Designing a minibinder for a halobacterial transcription antitermination protein

The surface our binder covers is mostly helical. It takes in a stretch near the start of the target chain, a central helix with its adjoining turn, and the chain's tail. The target is a transcription antitermination protein from Halobacteria, possibly just one domain of it, and the binder is a helical protein of 78 residues.

Target sequence: MNGQDLAAELRDDHETPFSRLGSSKALYALTGGEMDAAPVRAAAADDARSLASVLDDWVGDEDDDDVASLFEELAETARDHASSVAPDDHESGDAPEMDAELAGFSDTKPRLGGLLARYLVTLKHVEQMVGFFVGDADPRTASEFRDLRGDIEDARDRVAATLDELCDEDDDWANASRAADAVVEVAYDDYVETLESMGVKPKNVC

Starting binder: SLMFDIHMARARNAAEKSAKAIRSDPEVSIDEYIDLFEEYVRRVPAELSDPDELRQLEEARQRFLALMRRLREERARQ

Predicted starting complex, target first:
């Protein structure tokens, strides 16, 4: 098992959730039904700020110094993203529910496994945000969000590579995988609950 | 359906924004706006299952391409 195999297994085990989390309904849910540039930017900024907060807390109590340095770098990257994508005069909004689950991991391998899943979910959302600005006839902003997507892909790959360095035994991978599953499940449950509260069916198709 | 209605409204809005950008600035690339619209329309069919909705989406695509040809002709006459 390696970190890219874990990511692939996660997508396979959660095929329906990932398909739905990557649909335009997911973006509809993230914006509260306000499919417009400023709400989309706000959702991306809030997502990045929330992740930075989780990672900052982990830096303070992570036992592995190399992993703590990774979390510090990823937190700085997330803060830069939050600043760059935020709409004018943005006021911080709610954290994604999956970050409450993520923040609860205290051991290194569950943290990395949960973080891998956290990035996989965010990539589904950011792909829809790219598509939003493409559909908004805004090539500059679409390019900005493609750059965001690339940075998040790099962060995902760094986490996967760190799992490769740290996971020696099947139990290590099982612990990382269990944390990853939990994050995806919370993200999917939140998607379903949000859409149902808006009177929308959570299926990708109409 | 809700998502179809949203996609069609957004396709109409994209056509209007593209035309405004192209008419306002002779340096703006018409091909870039065609590429953006084609990318958007490529993404939508995976979320639609109704043949009538898919047909209407294709009709919107053809209307957009006709608009882009007209704007290219307008720019050539200036």
């Amino acid at each position: 098992m390696n970190g890219q195999d874990l990511a692939a297994e996660l997508r396979d085990d959660h095929e329906t959730p990932f398909s739905r989390l990557g649909s335009s309904k997911a973006l509809y849910a993230l914006t509260g039904g306000e499919m417009d540039a400023a709400p989309v930017r706000a959702a991306a900024a809030d997502d990045a700020r929330s992740l930075a907060s989780v990672l900052d807390d982990w830096v303070g109590d992570e036992d592995d110094d190399d992993v703590a340095s990774l979390f510090e770098e990823l937190a700085e990257t997330a803060r830069d993203h939050a600043s760059s994508v935020a709409p004018d005069d943005h006021e911080s909004g709610d954290a994604p529910e999956m970050d409450a689950e993520l923040a609860g991991f205290s051991d290194t391998k569950p943290r990395l496994g949960g973080l891998l899943a956290r990035y996989l979910v965010t990539l589904k959302h950011v792909e829809q945000m790219v598509g939003f600005f493409v559909g908004d006839a805004d090539p500059r902003t679409a390019s900005e969000f493609r750059d965001l997507r690339g940075d998040i892909e790099d962060a995902r790959d760094r986490v996967a590579a760190t799992l490769d360095e740290l996971c020696d035994e099947d139990d290590d991978w099982a612990n990382a995988s269990r944390a990853a599953d939990a994050v995806v499940e919370v993200a999917y449950d939140d998607y379903v609950e949000t859409l149902e509260s808006m009177g929308v069916k959570p299926k990708n198709v109409c | 359906s809700l998502m179809f209605d949203i996609h069609m409204a957004r396709a109409r809005n994209a056509a209007e924004k593209s035309a405004k950008a192209i008419r306002s600035d002779p340096e703006v690339s018409i091909d870039e706006y065609i590429d953006l619209f084609e990318e958007y329309v490529r993404r939508v069919p995976a979320e639609l299952s109704d043949p009538d909705e898919l047909r209407q989406l294709e009709e919107a695509r053809q209307r957009f391409l006709a608009l882009m040809r007209r704007l290219r002709e307008e720019r050539a006459r200036q």

Every structure and outcome here comes from computation, and none has been confirmed by experiment. Each mutant is built on the best design so far, the baseline, and compared with it. Changes always refer to the binder.

Q: The binder's His7, in helix 1, hydrogen-bonds to target Ser24, and its Leu36, in helix 2, rests on target Val134, Ala137 and Pro139. Does H7D/L36I raise predicted binding?

A: It doesn't; it lowers it, and the baseline stands. Ile36 keeps leucine's partners and adds target Asp138, but Asp7 holds no contact, and the binder's first three residues each lose one. The missing hydrogen bond is a plausible cause, though the two changes cannot be separated.

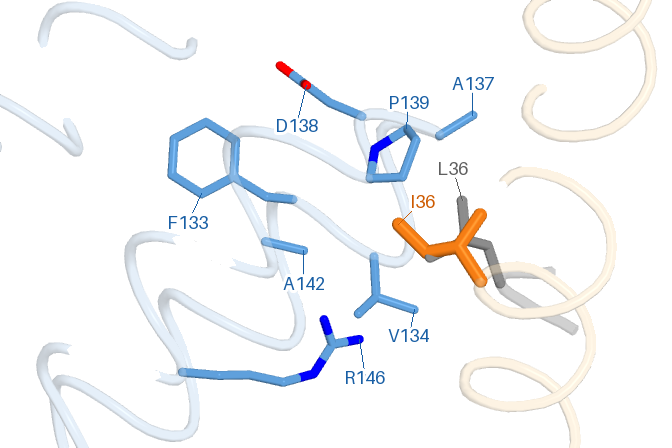
L36I beside target Val134, Ala137, Asp138 and Pro139, with the old side chain gray, the new one orange and target residues blue. In every panel, a dashed line is a polar contact in that particular model; the text counts only contacts that most of the models share.

Q: Glu53, in the binder's helix 3, has no steady contact with the target. Does E53Q compromise predicted recognition?

A: No, modelled recognition improves greatly, and this becomes the baseline. Gln53 only grazes target Cys206. Binder Ser1 lets go of that cysteine, but Glu47 gains a backbone-to-backbone hydrogen bond with it and Leu48 settles against it. Removing a negative charge may let the target's tail come closer.

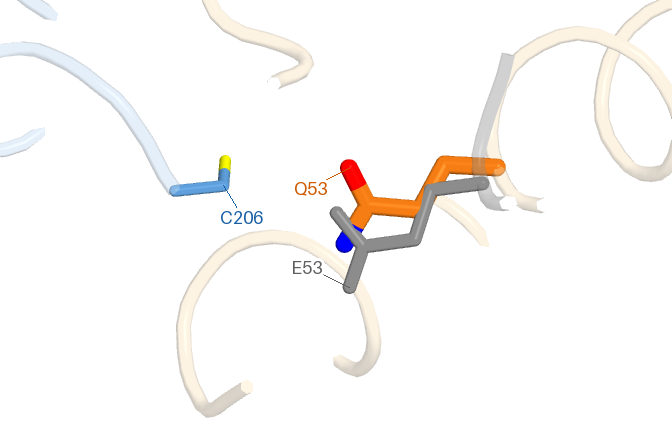
E53Q near target Cys206.

Q: Binder Glu39, in helix 2, lies against target Val134 and forms a salt bridge with Arg146, while Leu48, in a binder loop, touches target Cys206. Is E39R/L48F predicted to be affinity-enhancing, affinity-reducing or neutral?

A: Affinity-reducing, and strongly so in the model. Arg39 still reaches Val134 but now brings a positive charge up to Arg146, and Phe48 has no stable partner. Binder Arg43 also loses its salt bridge to target Glu127. Charge repulsion and lost packing could each contribute, and we keep neither change.

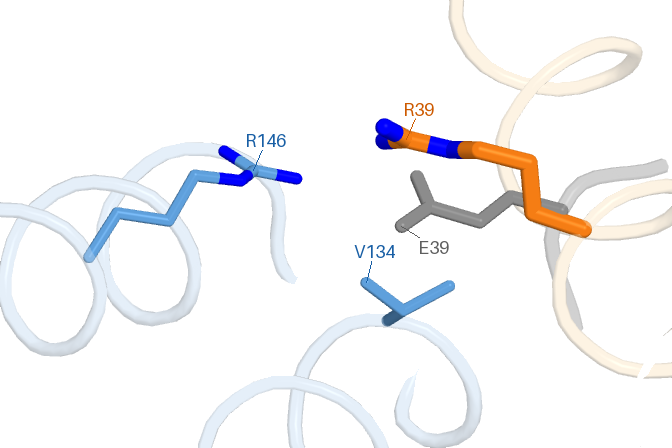
E39R with target Val134 and Arg146.

Q: Phe4, in binder helix 1, brushes target Cys206. Glu47, in helix 2, hydrogen-bonds to target Ser24 and to the backbone of Cys206. Should F4L/E47P go forward on predicted binding?

A: No; it seems to undermine binding severely. Leu4 brushes the cysteine as before, while Pro47 loses all of glutamate's contacts. Proline has neither a backbone NH nor a polar side chain, making it the likelier culprit, although it is not tested alone.

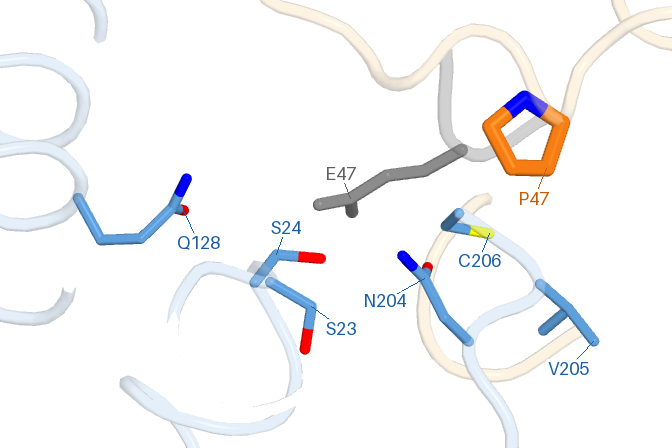
E47P near target Ser23, Ser24 and Cys206.

Q: Arg43, in binder helix 2, pairs with target Glu127 and lies over Gly131, close to the like charge of Arg149. Does R43G leave predicted binding intact?

A: No, it is expected to impair binding, so the baseline stays. Gly43 makes no lasting contact, though binder Arg10 picks up target Gly135. The salt bridge and packing apparently outweigh any repulsion from Arg149, and glycine may also loosen the helix.

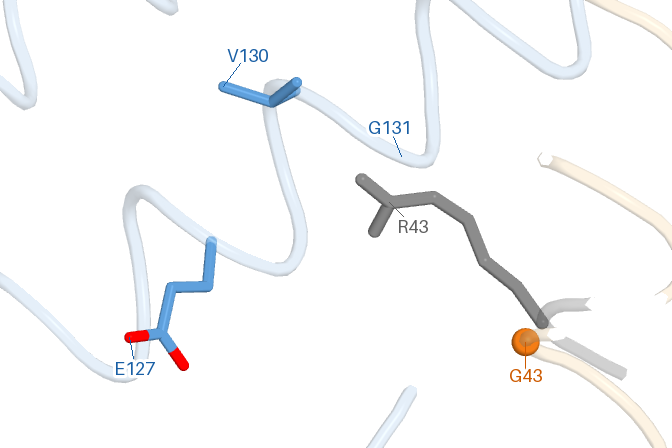
R43G opposite target Glu127, Val130 and Gly131.

Q: Return to binder Leu36, on target Val134, Ala137 and Pro139. Does L36V raise predicted binding?

A: It doesn't; it lowers it sharply, and we discard it. The mutant has no reliable docked arrangement, so we cannot read new contacts. Valine is shorter and branches next to the backbone, which probably suits both this nonpolar patch and the helix less well.

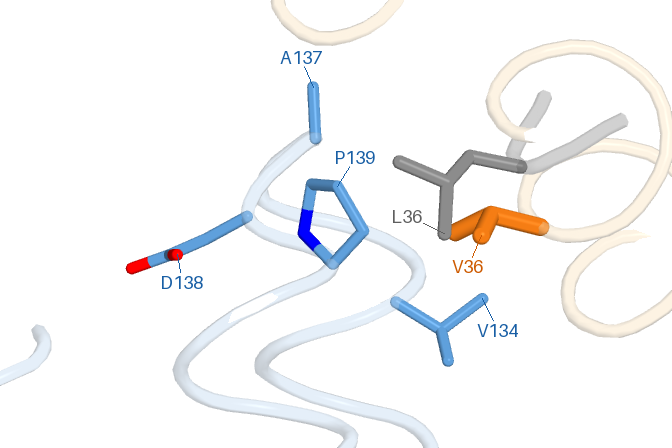
L36V with target Val134, Ala137, Asp138 and Pro139.

Q: Ser18, in binder helix 1, just reaches target Ala137, which also belongs to the patch under Leu36. Does S18D/L36I compromise predicted recognition?

A: Yes, modelled recognition is badly compromised, with no dependable placement of the binder, and the pair is dropped. Ile36 docked in an earlier mutant, which casts suspicion on an aspartate near target Asp136 and Asp138. But that mutant also fell short, so isoleucine is not cleared.

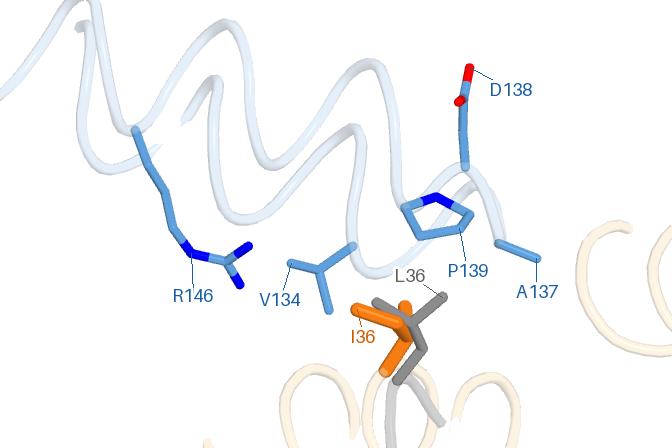
L36I, with the mutant laid onto the earlier design's pose, beside target Val134, Ala137 and Pro139.

Q: Ala14, in binder helix 1, lightly touches target Gly135 and Ala137, and Arg43 bridges to target Glu127. Is A14E/R43E predicted to enhance affinity, reduce it or be neutral?

A: The predicted affinity falls steeply, and the baseline holds. Again the binder's position is uncertain. Glu43 would face another acid in Glu127, and Glu14 would put bulk and charge close to the target's turn. Either could be responsible.

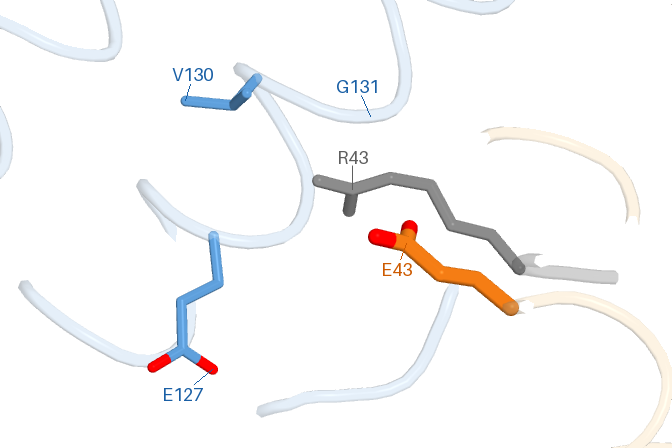
R43E opposite target Glu127, Val130 and Gly131.

Q: Ile6, in binder helix 1, leans on target Tyr28. Should I6K be carried forward on predicted binding?

A: No; it seems to weaken binding. Lys6 fails to hold Tyr28, binder Leu2 loses it too, and Met3 leaves target Ser24 and Lys25. New contacts from binder Arg10 and Leu36 do not compensate. The ring probably needs a nonpolar partner to secure this end of the helix.

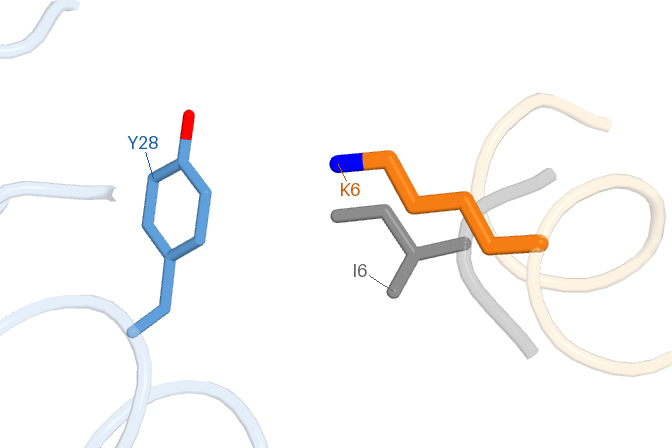
I6K beside target Tyr28.

Q: Ala11, in binder helix 1, has no steady target contact, while Glu32, in helix 2, sits against target Pro139. Does A11L/E32Q leave predicted binding intact?

A: Yes, and the prediction improves, so both changes join the baseline. Leu11 remains off the target and Gln32 keeps Pro139, so contacts do not explain the gain. Less negative charge near the target's acidic turn could help, as could better packing within the binder, but neither change is isolated.

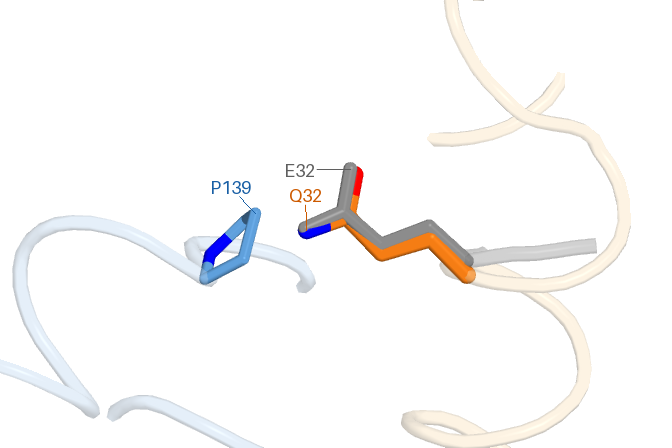
E32Q beside target Pro139.

Q: Lys20, in binder helix 1, has no regular partner on the target. Does K20E raise predicted binding?

A: It doesn't; modelled binding is about flat, and we keep lysine. Glu20 finds no partner either, which presumably explains why reversing this charge matters so little.

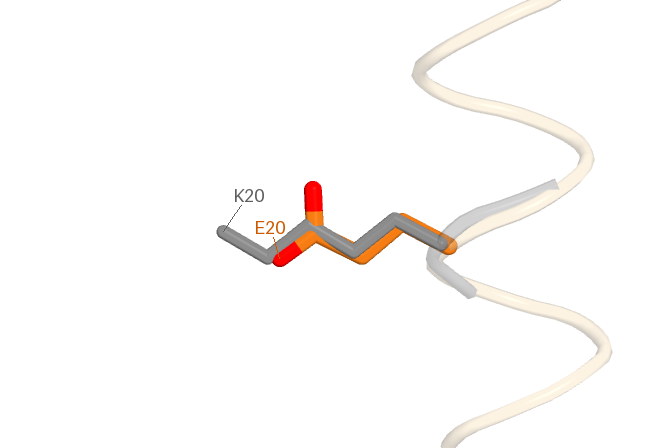
K20E, with no target residue close enough to draw.

Q: Pro45 lies within binder helix 2 and makes no steady contact with the target. Does P45A compromise predicted recognition?

A: No, recognition is computed to improve, and Ala45 enters the baseline. It makes no contact either, so the benefit looks indirect. Alanine restores a backbone NH and may steady the helix that presents Arg43 and Glu47.

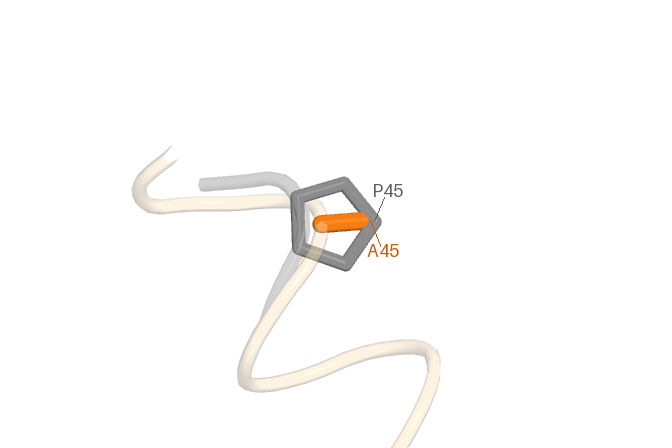
P45A, with no target residue close enough to draw.

Q: Leu2, in binder helix 1, rests against target Tyr28. Would you expect L2I to be affinity-enhancing, affinity-reducing or neutral?

A: Roughly neutral in the prediction, so leucine stays. Ile2 keeps Tyr28, and binder Ile6 additionally meets target Met35. Either nonpolar shape appears to serve here.

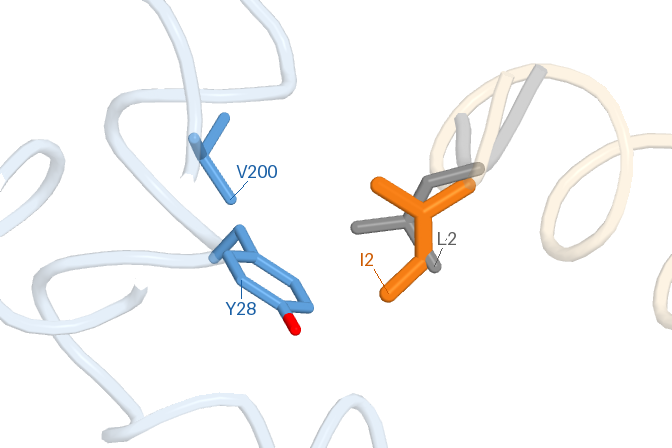
L2I with target Tyr28 and Val200.

Q: Binder Leu36 still covers target Val134, Ala137 and Pro139. Should L36R go forward on predicted binding?

A: No; it seems to damage binding greatly. Arg36 retains only Pro139, while binder Gln32 loses Pro139 and Tyr33 loses Ala137. Binder Lys17 gains contacts with target Asp136 and Ala137, but too little to compensate. Together with valine, this suggests the patch needs both leucine's reach and its nonpolar tip.

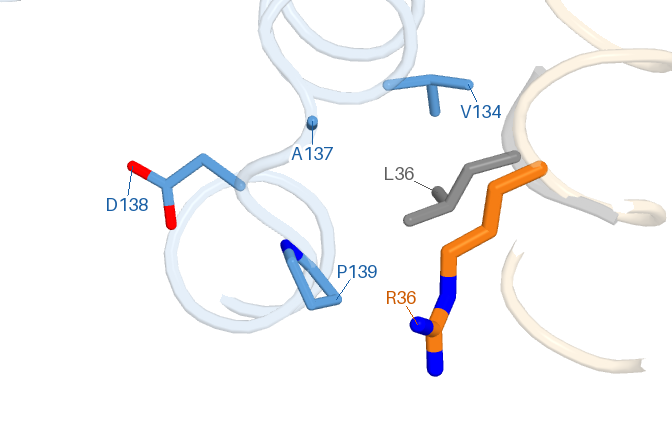
L36R with target Val134, Ala137, Asp138 and Pro139.

Q: Tyr33, in binder helix 2, lies on target Ala137 and Pro139, and Ser49, in a binder loop, skims target Val205. Does Y33W/S49D leave predicted binding intact?

A: No, computed binding is heavily impaired, and the baseline is unchanged. Trp33 adds target Val134, Asp49 loses touch, and the binder shifts. Helix 1 gains contacts at target Gly135 and Ala137 but gives up others at Ser24, Lys25 and Tyr28. The larger ring may tilt the binder, or the aspartate may disturb the tail's fit.

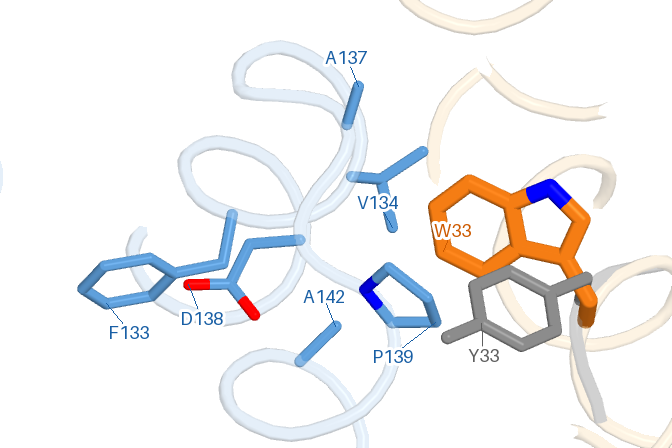
Y33W, with the old binder laid onto the new pose, near target Val134, Ala137 and Pro139.

The best design overall carries A11L/E32Q/P45A/E53Q. Its modelled interface is confident, and it is predicted to bind far better than the starting binder.

Final binder: SLMFDIHMARLRNAAEKSAKAIRSDPEVSIDQYIDLFEEYVRRVAAELSDPDQLRQLEEARQRFLALMRRLREERARQ

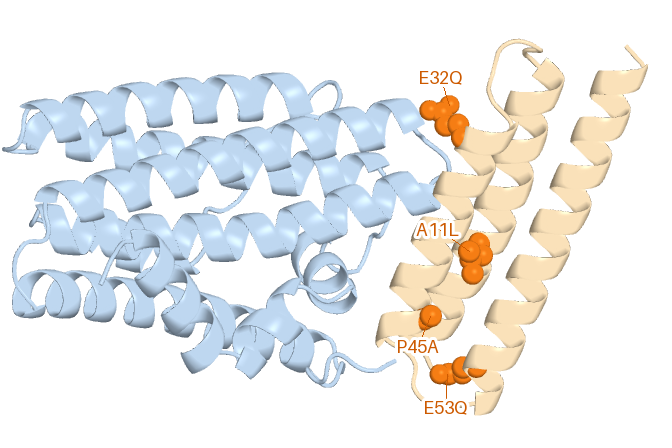
The final complex, with the target pale blue, the binder pale orange and side chains that differ from the start as orange spheres.

So what does this target want? The predictions favor leucine at binder position 36 on target Val134, Ala137 and Pro139, flanked by Gln32 and Tyr33, and nonpolar side chains at binder positions 2, 3 and 6 around target Tyr28. They favor matched charges, with binder Arg43 facing target Glu127 and binder Glu39 facing target Arg146. Binder Arg10 and Lys17 also pair with target Asp136, though neither is varied.

Binder His7 and Glu47 supply hydrogen bonds to target Ser24, while Glu47 and Leu48 hold target Cys206. The evidence for these three, as for Tyr33 and Glu39, comes from paired changes. Just outside the main contacts, the predictions favor neutral glutamine at binder position 53 and helix-friendly alanine at 45.

They argue against shortening or charging binder position 36, putting lysine at 6 or stripping the side chain from 43. More tentatively, avoid proline at 47, like charges facing each other, and added bulk or acidity against the target's turn around Ala137.